The target is a PqqD family protein from unclassified Theionarchaea.

Target sequence: MKQDTSLSLVKQVRIREEEFGAIVYDFVKEKAIAVNKTGLSILNLLEERNYTIDQLTEELSRRYKGDVSVIRNHVIAFVERMLEAGIIEGGNGNEQE

Starting antibody Fv, numbered sequentially along each chain: VH: EVKLLESGPGLVQPSQTLSLTCTVSGFSLAKFALSWVRQPPGKGLEWIAAISYDGSTYYNSALKSRLSINRDTSKSQVFLKMNSLQTEDTAIYFCTRHLLDIHLHYWGPGTMVTVSS VL: DIQMTQSPPSLSASLGDKVTITCQASQDISYYLAWYQQKPGKAPRQLIRYANLRSLGTPSRFSGSGSGRDFSFSISNVASEDIASYYCLQGSSGYTFGAGTKLEIK

Backbone model:
Amino acid sequence: MKQDTSLSLVKQVRIREEEFGAIVYDFVKEKAIAVNKTGLSILNLLEERNYTIDQLTEELSRRYKGDVSVIRNHVIAFVERMLEAGIIEGGNGNEQE
Amino acid sequence: EVKLLESGPGLVQPSQTLSLTCTVSGFSLAKFALSWVRQPPGKGLEWIAAISYDGSTYYNSALKSRLSINRDTSKSQVFLKMNSLQTEDTAIYFCTRHLLDIHLHYWGPGTMVTVSS
Amino acid sequence: DIQMTQSPPSLSASLGDKVTITCQASQDISYYLAWYQQKPGKAPRQLIRYANLRSLGTPSRFSGSGSGRDFSFSISNVASEDIASYYCLQGSSGYTFGAGTKLEIK
Repeated sequence: MKQDTSLSLVKQVRIREEEFGAIVYDFVKEKAIAVNKTGLSILNLLEERNYTIDQLTEELSRRYKGDVSVIRNHVIAFVERMLEAGIIEGGNGNEQE
Repeated sequence: EVKLLESGPGLVQPSQTLSLTCTVSGFSLAKFALSWVRQPPGKGLEWIAAISYDGSTYYNSALKSRLSINRDTSKSQVFLKMNSLQTEDTAIYFCTRHLLDIHLHYWGPGTMVTVSS
Repeated sequence: DIQMTQSPPSLSASLGDKVTITCQASQDISYYLAWYQQKPGKAPRQLIRYANLRSLGTPSRFSGSGSGRDFSFSISNVASEDIASYYCLQGSSGYTFGAGTKLEIK
């Protein structure tokens, strides 16, 4: 089991930016979820390439002023919510099957 | 709703092979990793094996030579085999789902395995 | 292989006490440590993950701290429902549980 699992955005989701953050729509499952502005920042990063939690934390630490451990905890909680919702997945989820 | 349920033989004899099944629902095995953890009566927890979302397998190094973990994603089942059973292998065996590598959040109720002649 | 040394093996507390349990890793595990509560006859329940992040439904009186090799878990205002065994788990390289701490209320 790798400790720094690479994370990716699932192929069937679309991101629509809103004033509060974004609506993320899974057009296969026909489900939508709202995310805040920090969540949108994380999803935008994942839209470009795969990231680990540490890499996401590093990128957000460049954008946001604050304690790295607090930023990491927000990344972790968001990533866990997105994994449970099926919006993002572990590294092998990027691969075509 | 995420659920996990272990099933196994209950009583087995020394030197035999243990076969355990974890049947899951509410999630896809292709998206989440799953571990087996055991606990001998009155003793602590011991992680024994995992199968990752990509099918990669991982084993407790002390037990690796006797273990095999497999899955059938279409049946929502994960299987554990342990060869050359001894009485020290008597334990409750749990399956548990990872959300991430450290996040063992959902657990089955466990199944008791007794190794005795 | 990473060894986890958990202390103490047992602990007796009065209602309302603050108690602390420690785990020390044999090598740097960064923040890849979780804390579990297990009541007799039940599956473990994760209380804390990533060293200090409370899992869903974990009361705020439970807290975790530490990084690297030295980690602590605390229960403030111990209640009768906290009678359980507590385990740390490292997830940096493989998975290793601490030996456990049995908490009794007295």

All structures and binding outcomes here come from computational prediction, not from measurement.

The first step changes the binder by heavy p.Tyr53His, with no net effect on predicted binding. In CDR-H2, the tyrosine rests against target Gly90, whereas histidine hydrogen-bonds to that glycine's backbone and leans on target Gly91. Heavy Asp101 also loses its packing against target Lys2. This looks like an even trade, and the starting design remains the baseline.

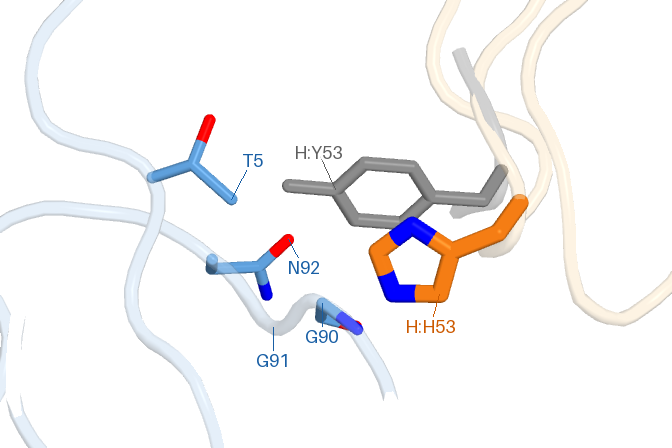
Heavy p.Tyr53His near target Gly90, Gly91 and Asn92, with the old side chain in gray, the new one in orange and target residues in blue. Dashes in these pictures mark polar contacts in a single prediction; the text goes by what most predictions agree on, which may be fewer bonds.

Computed for light p.Tyr50Asp: far weaker binding to the target. The CDR-L2 tyrosine lies against Ile76 on a target helix, and the variant cannot be placed reliably. Putting a small charged group where a ring covers a hydrophobic side chain is a plausible cause. The swap is dropped.

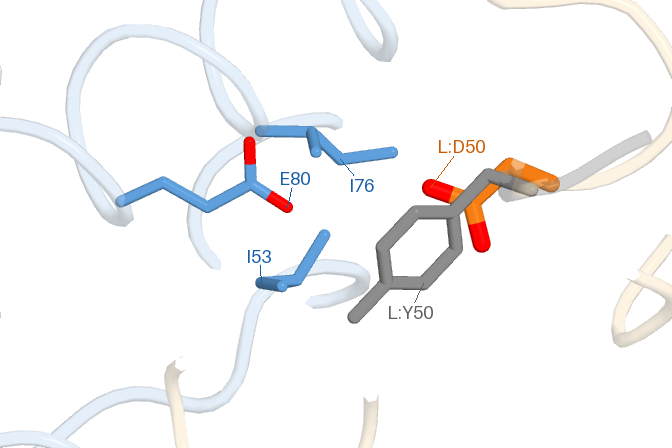
Light p.Tyr50Asp, overlaid on the baseline pose, with target Ile53, Ile76 and Glu80.

With light p.Leu53Phe/p.Gly91Asp, predicted binding suffers badly. In the baseline, Leu53 of CDR-L2 sits against target Asn73 and Ile76, and Gly91 of CDR-L3 grazes target Gln3. The variant has no dependable bound structure to inspect. Either larger side chain could crowd the interface, but their effects cannot be separated, and neither is kept.

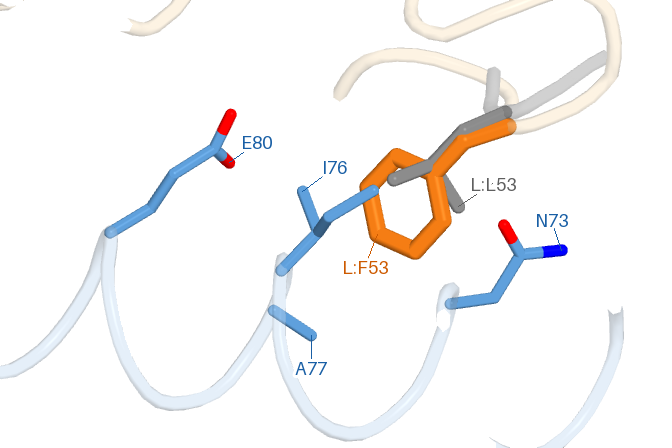
Light p.Leu53Phe beside target Asn73, Ile76, Ala77 and Glu80.

According to the structural model, heavy p.Ser52Trp/light p.Ala51Thr increases binding. Serine in CDR-H2 hardly reaches target Met1, while tryptophan packs against it, as framework residue heavy Trp47 now does too. Heavy Leu100 gains contact with target Ile53, although heavy Asp101 gives up its packing on target Lys2 and its hydrogen bond to Thr5. Aromatic rings suit methionine's flexible, nonpolar side chain, which may explain the gain. Light position 51 has no stable target contact either way, but could act indirectly. Both swaps enter the baseline.

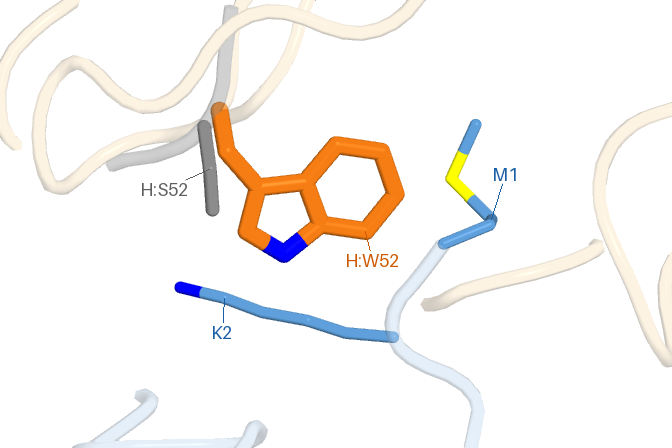
Heavy p.Ser52Trp with target Met1 and Lys2.

Light p.Tyr31Trp/p.Asn52Gln: a worse binder in the prediction. Tyr31 of CDR-L1 hydrogen-bonds to target Asp54 and packs against it and Arg72. Tryptophan keeps Arg72 and reaches Ile76, but loses the bond. The longer glutamine likewise loses light Asn52's hydrogen bond to target Asn73, and light Tyr32 stops bonding to the backbone of target Gln3. Extra bulk seems a poor substitute for well-placed polar groups, and the baseline stands.

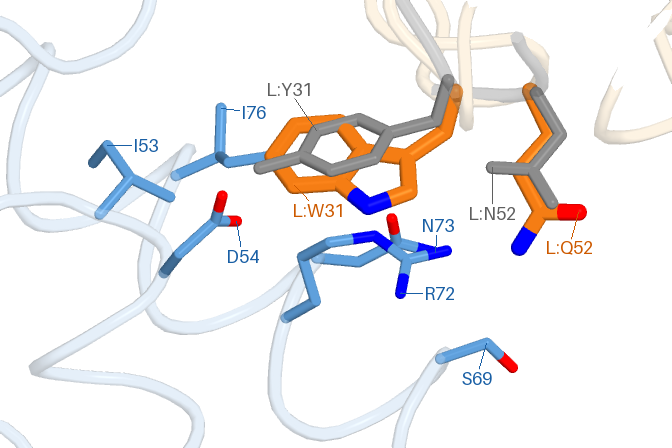
Light p.Tyr31Trp/p.Asn52Gln with target Asp54, Arg72, Asn73 and Ile76.

The next swap is heavy p.Tyr53Ser, and predicted binding comes out about the same. Serine only brushes target Gly90, where the tyrosine packs, and heavy Trp47 and Trp52 both come off target Met1. The contacts do not explain why these losses cost so little. The baseline keeps its tyrosine.

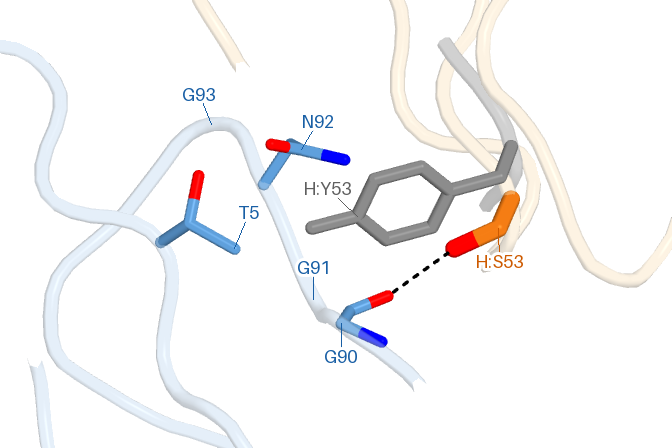
Heavy p.Tyr53Ser near target Thr5 and Gly90 through Gly93.

For heavy p.Leu99Val/p.His103Asn, the computed result is tighter binding. Both positions are in CDR-H3. Valine keeps leucine's packing against target Glu80 and Glu84 but lets go of Leu83, as does heavy Leu100. Asparagine preserves histidine's hydrogen bond to Glu80 without the packing. Meanwhile, heavy Tyr106 now lies against Glu84 and hydrogen-bonds to it. The smaller residues may let the loop settle better on this acidic helix face, and they are carried forward together.

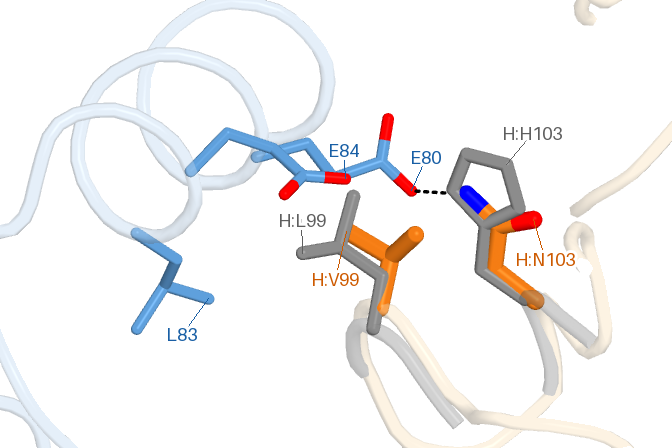
Heavy p.Leu99Val/p.His103Asn with target Glu80, Leu83 and Glu84.

As for heavy p.His105Ala, modelled binding is essentially unaffected. Neither side chain at this CDR-H3 position holds a steady contact with the target. Heavy Leu100 picks up packing against target Glu80 without an evident benefit, and the baseline stays as it is.

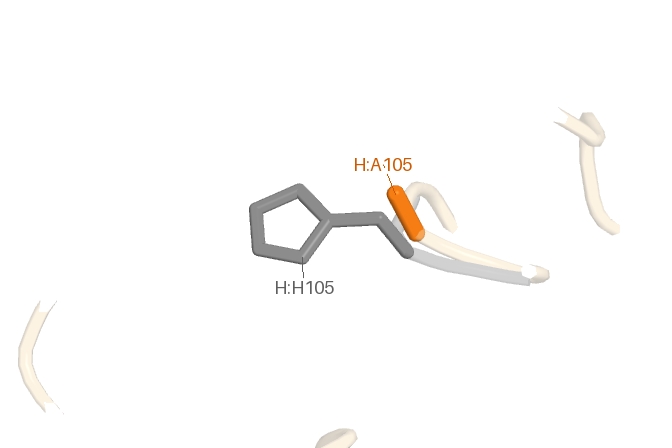
Heavy p.His105Ala, with no target residue near enough to draw.

The model has heavy p.Phe32Trp/light p.Gly91Asp sharply decreasing binding. Phe32 of CDR-H1 rests on target Leu83, light Gly91 skims target Gln3, and the variant finds no convincing placement. Both steps containing light Asp91 fare very poorly, which casts suspicion on adding a charged side chain there. It is never tested alone, however, and tryptophan might also be too large beside Leu83. The pair is discarded.

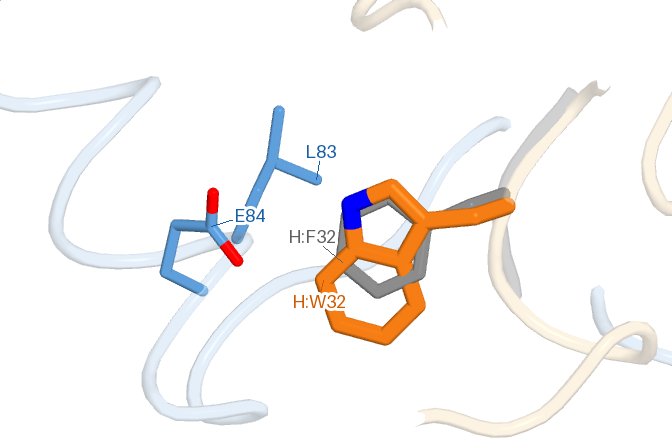
Heavy p.Phe32Trp, overlaid on the baseline pose, with target Leu83 and Glu84.

Light p.Tyr31Lys/p.Leu53Tyr: a far worse predicted binder. These swaps remove the tyrosine that bonds to target Asp54 and leans on Arg72, along with the leucine covering target Asn73 and Ile76. The new pose is too uncertain to read. Lysine might be repelled by Arg72, and a ring at light position 53 again accompanies a large loss, though never in isolation. Neither swap is retained.

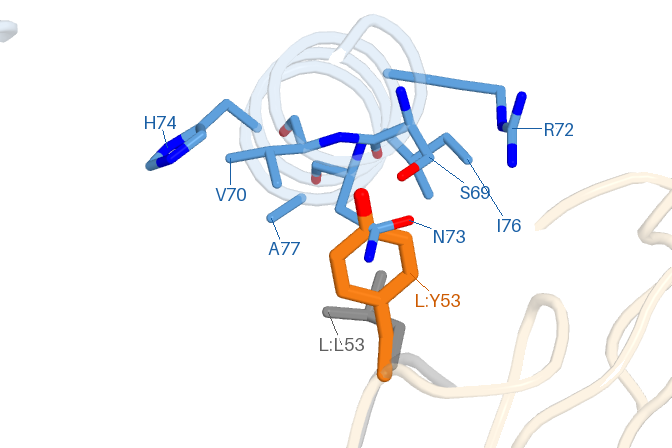
Light p.Leu53Tyr, overlaid on the baseline pose, near target Arg72, Asn73, Ile76 and Ala77.

The binder is next changed by heavy p.Asp101Thr/light p.Arg49Met, and a large predicted impairment follows. Threonine in CDR-H3 packs against target Gln3, which the aspartate only grazes. Methionine still touches target Glu80 but cannot form the framework arginine's salt bridge, and heavy Asn103 loses its hydrogen bond to the same glutamate. Heavy Val99 shifts from target Glu84 to Leu83, heavy Leu100 regains Leu83, and heavy Tyr53 adds target Gly91. The likeliest reading is that extra packing cannot make up for stripping Glu80 of polar partners, though the threonine may contribute. The baseline holds.

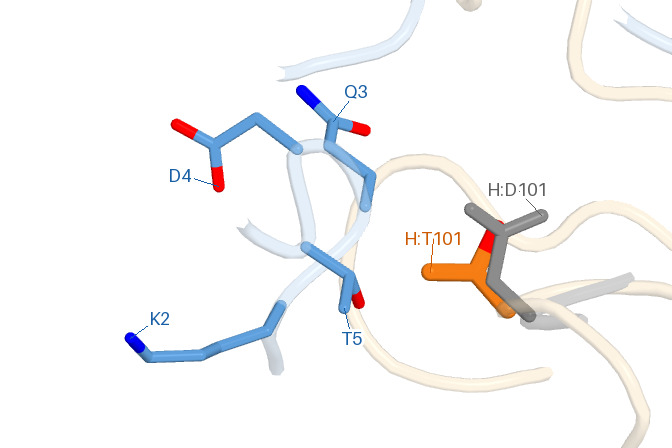
Heavy p.Asp101Thr with target Lys2, Gln3, Asp4 and Thr5.

Computed for heavy p.Arg97Leu/light p.Tyr95Pro: much weaker binding. In the baseline, Arg97 of CDR-H3 forms a salt bridge with target Glu84, and Tyr95 of CDR-L3 lies against target Met1. No trustworthy complex emerges for the variant. Leucine cannot pair with a charge, while proline removes an aromatic ring and constrains the backbone, so either could be responsible. Both are dropped.

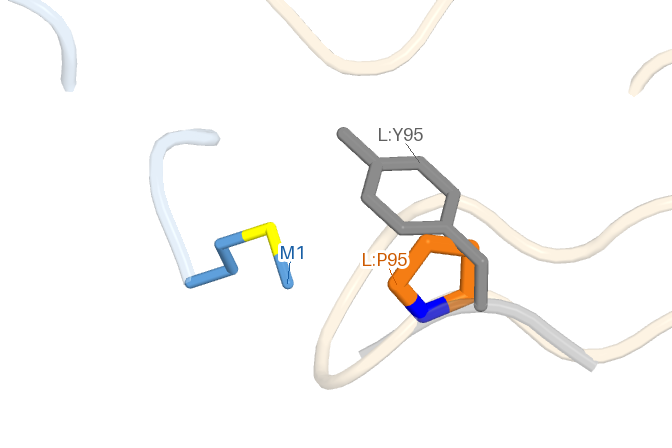
Light p.Tyr95Pro, overlaid on the baseline pose, with target Met1.

With heavy p.Leu104Ile/p.His105Ala, predicted binding improves. Neither CDR-H3 position has a lasting target contact before or after, but heavy Leu100 recovers its packing against target Leu83, suggesting an indirect effect on loop shape. Since the alanine alone is neutral, the gain presumably needs the isoleucine, by itself or in combination. The pair joins the baseline.

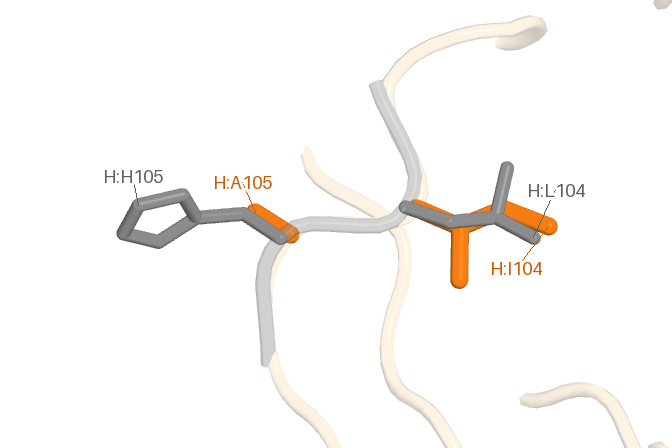
Heavy p.Leu104Ile/p.His105Ala, with no target residue close enough to show.

According to the model, heavy p.Val99Leu/light p.Ser92Tyr decreases binding. The restored leucine reaches target Leu83 as well as Glu80 and Glu84, but heavy Phe32 loses Leu83, and heavy Tyr106 loses both its packing and its hydrogen bond with Glu84. In CDR-L3, tyrosine merely brushes target Met1 and Gln3, as serine does. Leucine may be displacing useful neighbours, although a cost from the tyrosine cannot be excluded. Neither is adopted.

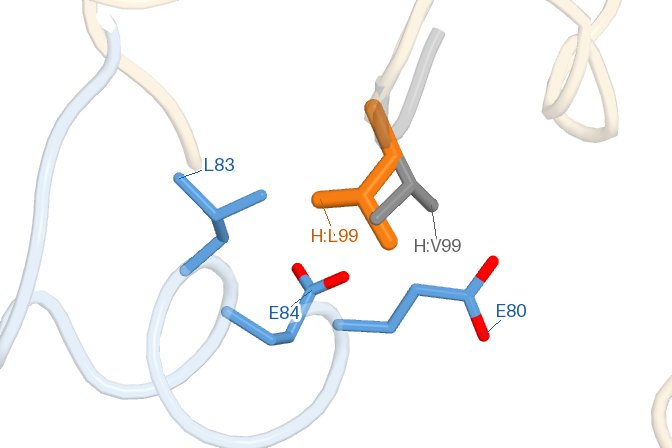
Heavy p.Val99Leu beside target Glu80, Leu83 and Glu84.

Heavy p.Asp54Ser: a better binder, by prediction. This CDR-H2 position makes only glancing contact with target Asn92 in either form. The new interaction appears on the other chain, where the backbone of light Gly91 hydrogen-bonds to target Gln3. Removing a negative charge near the target's acidic tail might help, but the local contacts do not explain the gain. The serine goes into the baseline.

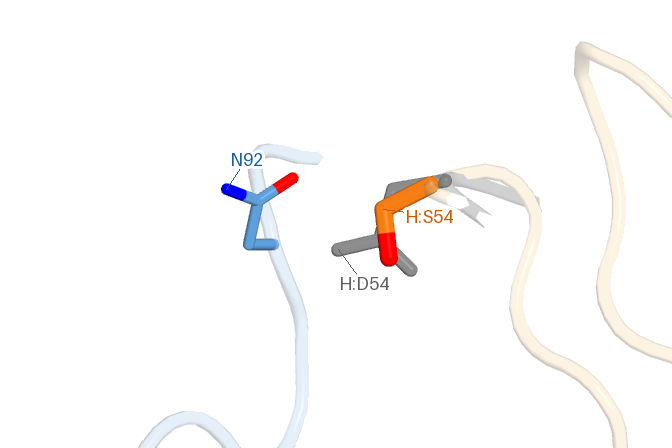
Heavy p.Asp54Ser with target Asn92.

Changing the binder by heavy p.Tyr53His/p.Asp101Phe impairs modelled binding. Tyr53 by now packs against target Gly90 and Gly91 and bonds to the Gly91 backbone, whereas histidine offers just a bond to the backbone of target Asn92. Phenylalanine keeps the aspartate's contact with target Gln3 and adds Thr5, which heavy Leu100 loses, while heavy Trp52 regains target Met1. Histidine's earlier neutrality points toward phenylalanine as the problem, but the tyrosine has more to lose in this baseline. Both swaps are set aside.

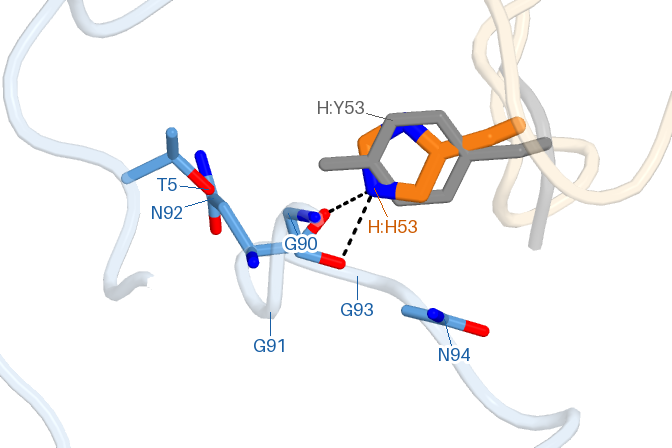
Heavy p.Tyr53His near target Thr5 and Gly90 through Asn94.

For heavy p.Trp52Ser/light p.Ser92Tyr, the computation gives weaker binding. Heavy Trp52 has no persistent target contact in this baseline, and neither does its replacement. Light Ser92 makes a backbone-to-backbone hydrogen bond with target Gln3, which gives way to faint contacts with Met1, Lys2 and Gln3. A bulky side chain may pull the CDR-L3 backbone out of position, though losing the tryptophan could matter indirectly. The baseline is unchanged.

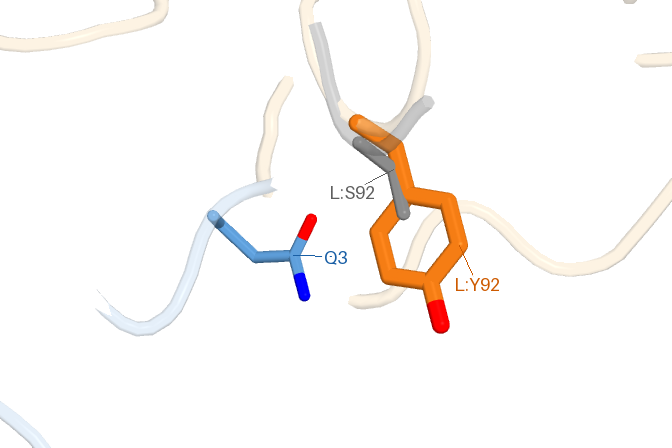
Light p.Ser92Tyr with target Gln3.

In the case of heavy p.Tyr58Met/light p.Ser92Leu, predicted binding suffers. Tyr58 of CDR-H2 packs against target Met1, while its replacement only grazes target Glu97, and heavy Ser56 gains contact with target Glu95. Leucine at light position 92, like tyrosine, loses the backbone bond to target Gln3 and just skims the N-terminus. Both swaps plausibly loosen the hold on that end of the target, and neither is kept.

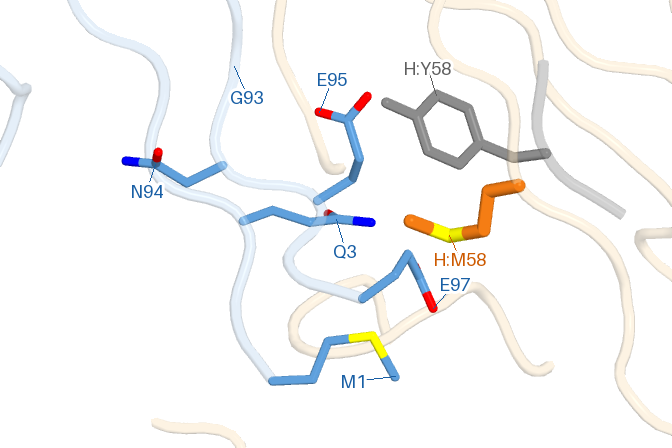
Heavy p.Tyr58Met with target Met1, Gln3, Glu95 and Glu97.

The best design overall carries heavy p.Ser52Trp/p.Asp54Ser/p.Leu99Val/p.His103Asn/p.Leu104Ile/p.His105Ala and light p.Ala51Thr. It is predicted to bind far better than the start, with a confidently modelled interface.

Final sequence: VH: EVKLLESGPGLVQPSQTLSLTCTVSGFSLAKFALSWVRQPPGKGLEWIAAIWYSGSTYYNSALKSRLSINRDTSKSQVFLKMNSLQTEDTAIYFCTRHVLDINIAYWGPGTMVTVSS VL: DIQMTQSPPSLSASLGDKVTITCQASQDISYYLAWYQQKPGKAPRQLIRYTNLRSLGTPSRFSGSGSGRDFSFSISNVASEDIASYYCLQGSSGYTFGAGTKLEIK

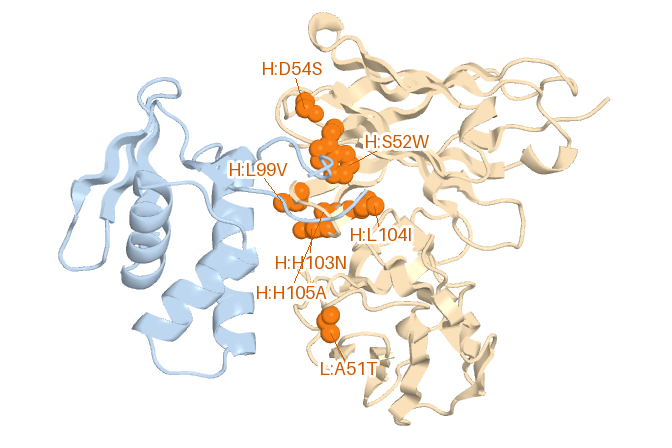
The whole final complex, with the target in pale blue, the binder in pale orange and side chains that differ from the start as orange spheres.

For this target, the predictions favor charged and polar partners for the helix glutamates: light Arg49 and heavy Asn103 for target Glu80, and heavy Arg97 and Tyr106 for target Glu84. The nonpolar part of that helix is served by light Tyr50 and Leu53 on target Ile76, and by heavy Phe32 and Leu100 on target Leu83. Alongside, they favor keeping the hydrogen bonds from light Tyr31 to target Asp54 and from light Asn52 to target Asn73.

At the target's N-terminus, the preferred arrangement is aromatic rings around Met1, from heavy Trp47, heavy Tyr58 and light Tyr95, with small residues at light positions 91 and 92 whose backbones can bond to Gln3. In the heavy chain, serine is favored over aspartate at 54, as are the compact Val99 and Asn103 together and Ile104 with Ala105, so positions with little direct contact deserve attention too. Heavy position 53 tolerates histidine or serine when changed alone in the earlier baselines.

The predictions argue against removing either salt-bridging arginine, placing aspartate at light 50 or 91, or enlarging light 53 or 92. Except for light 50, those warnings rest on paired swaps. In general, they favor added packing only where the existing salt bridges and main hydrogen bonds survive it.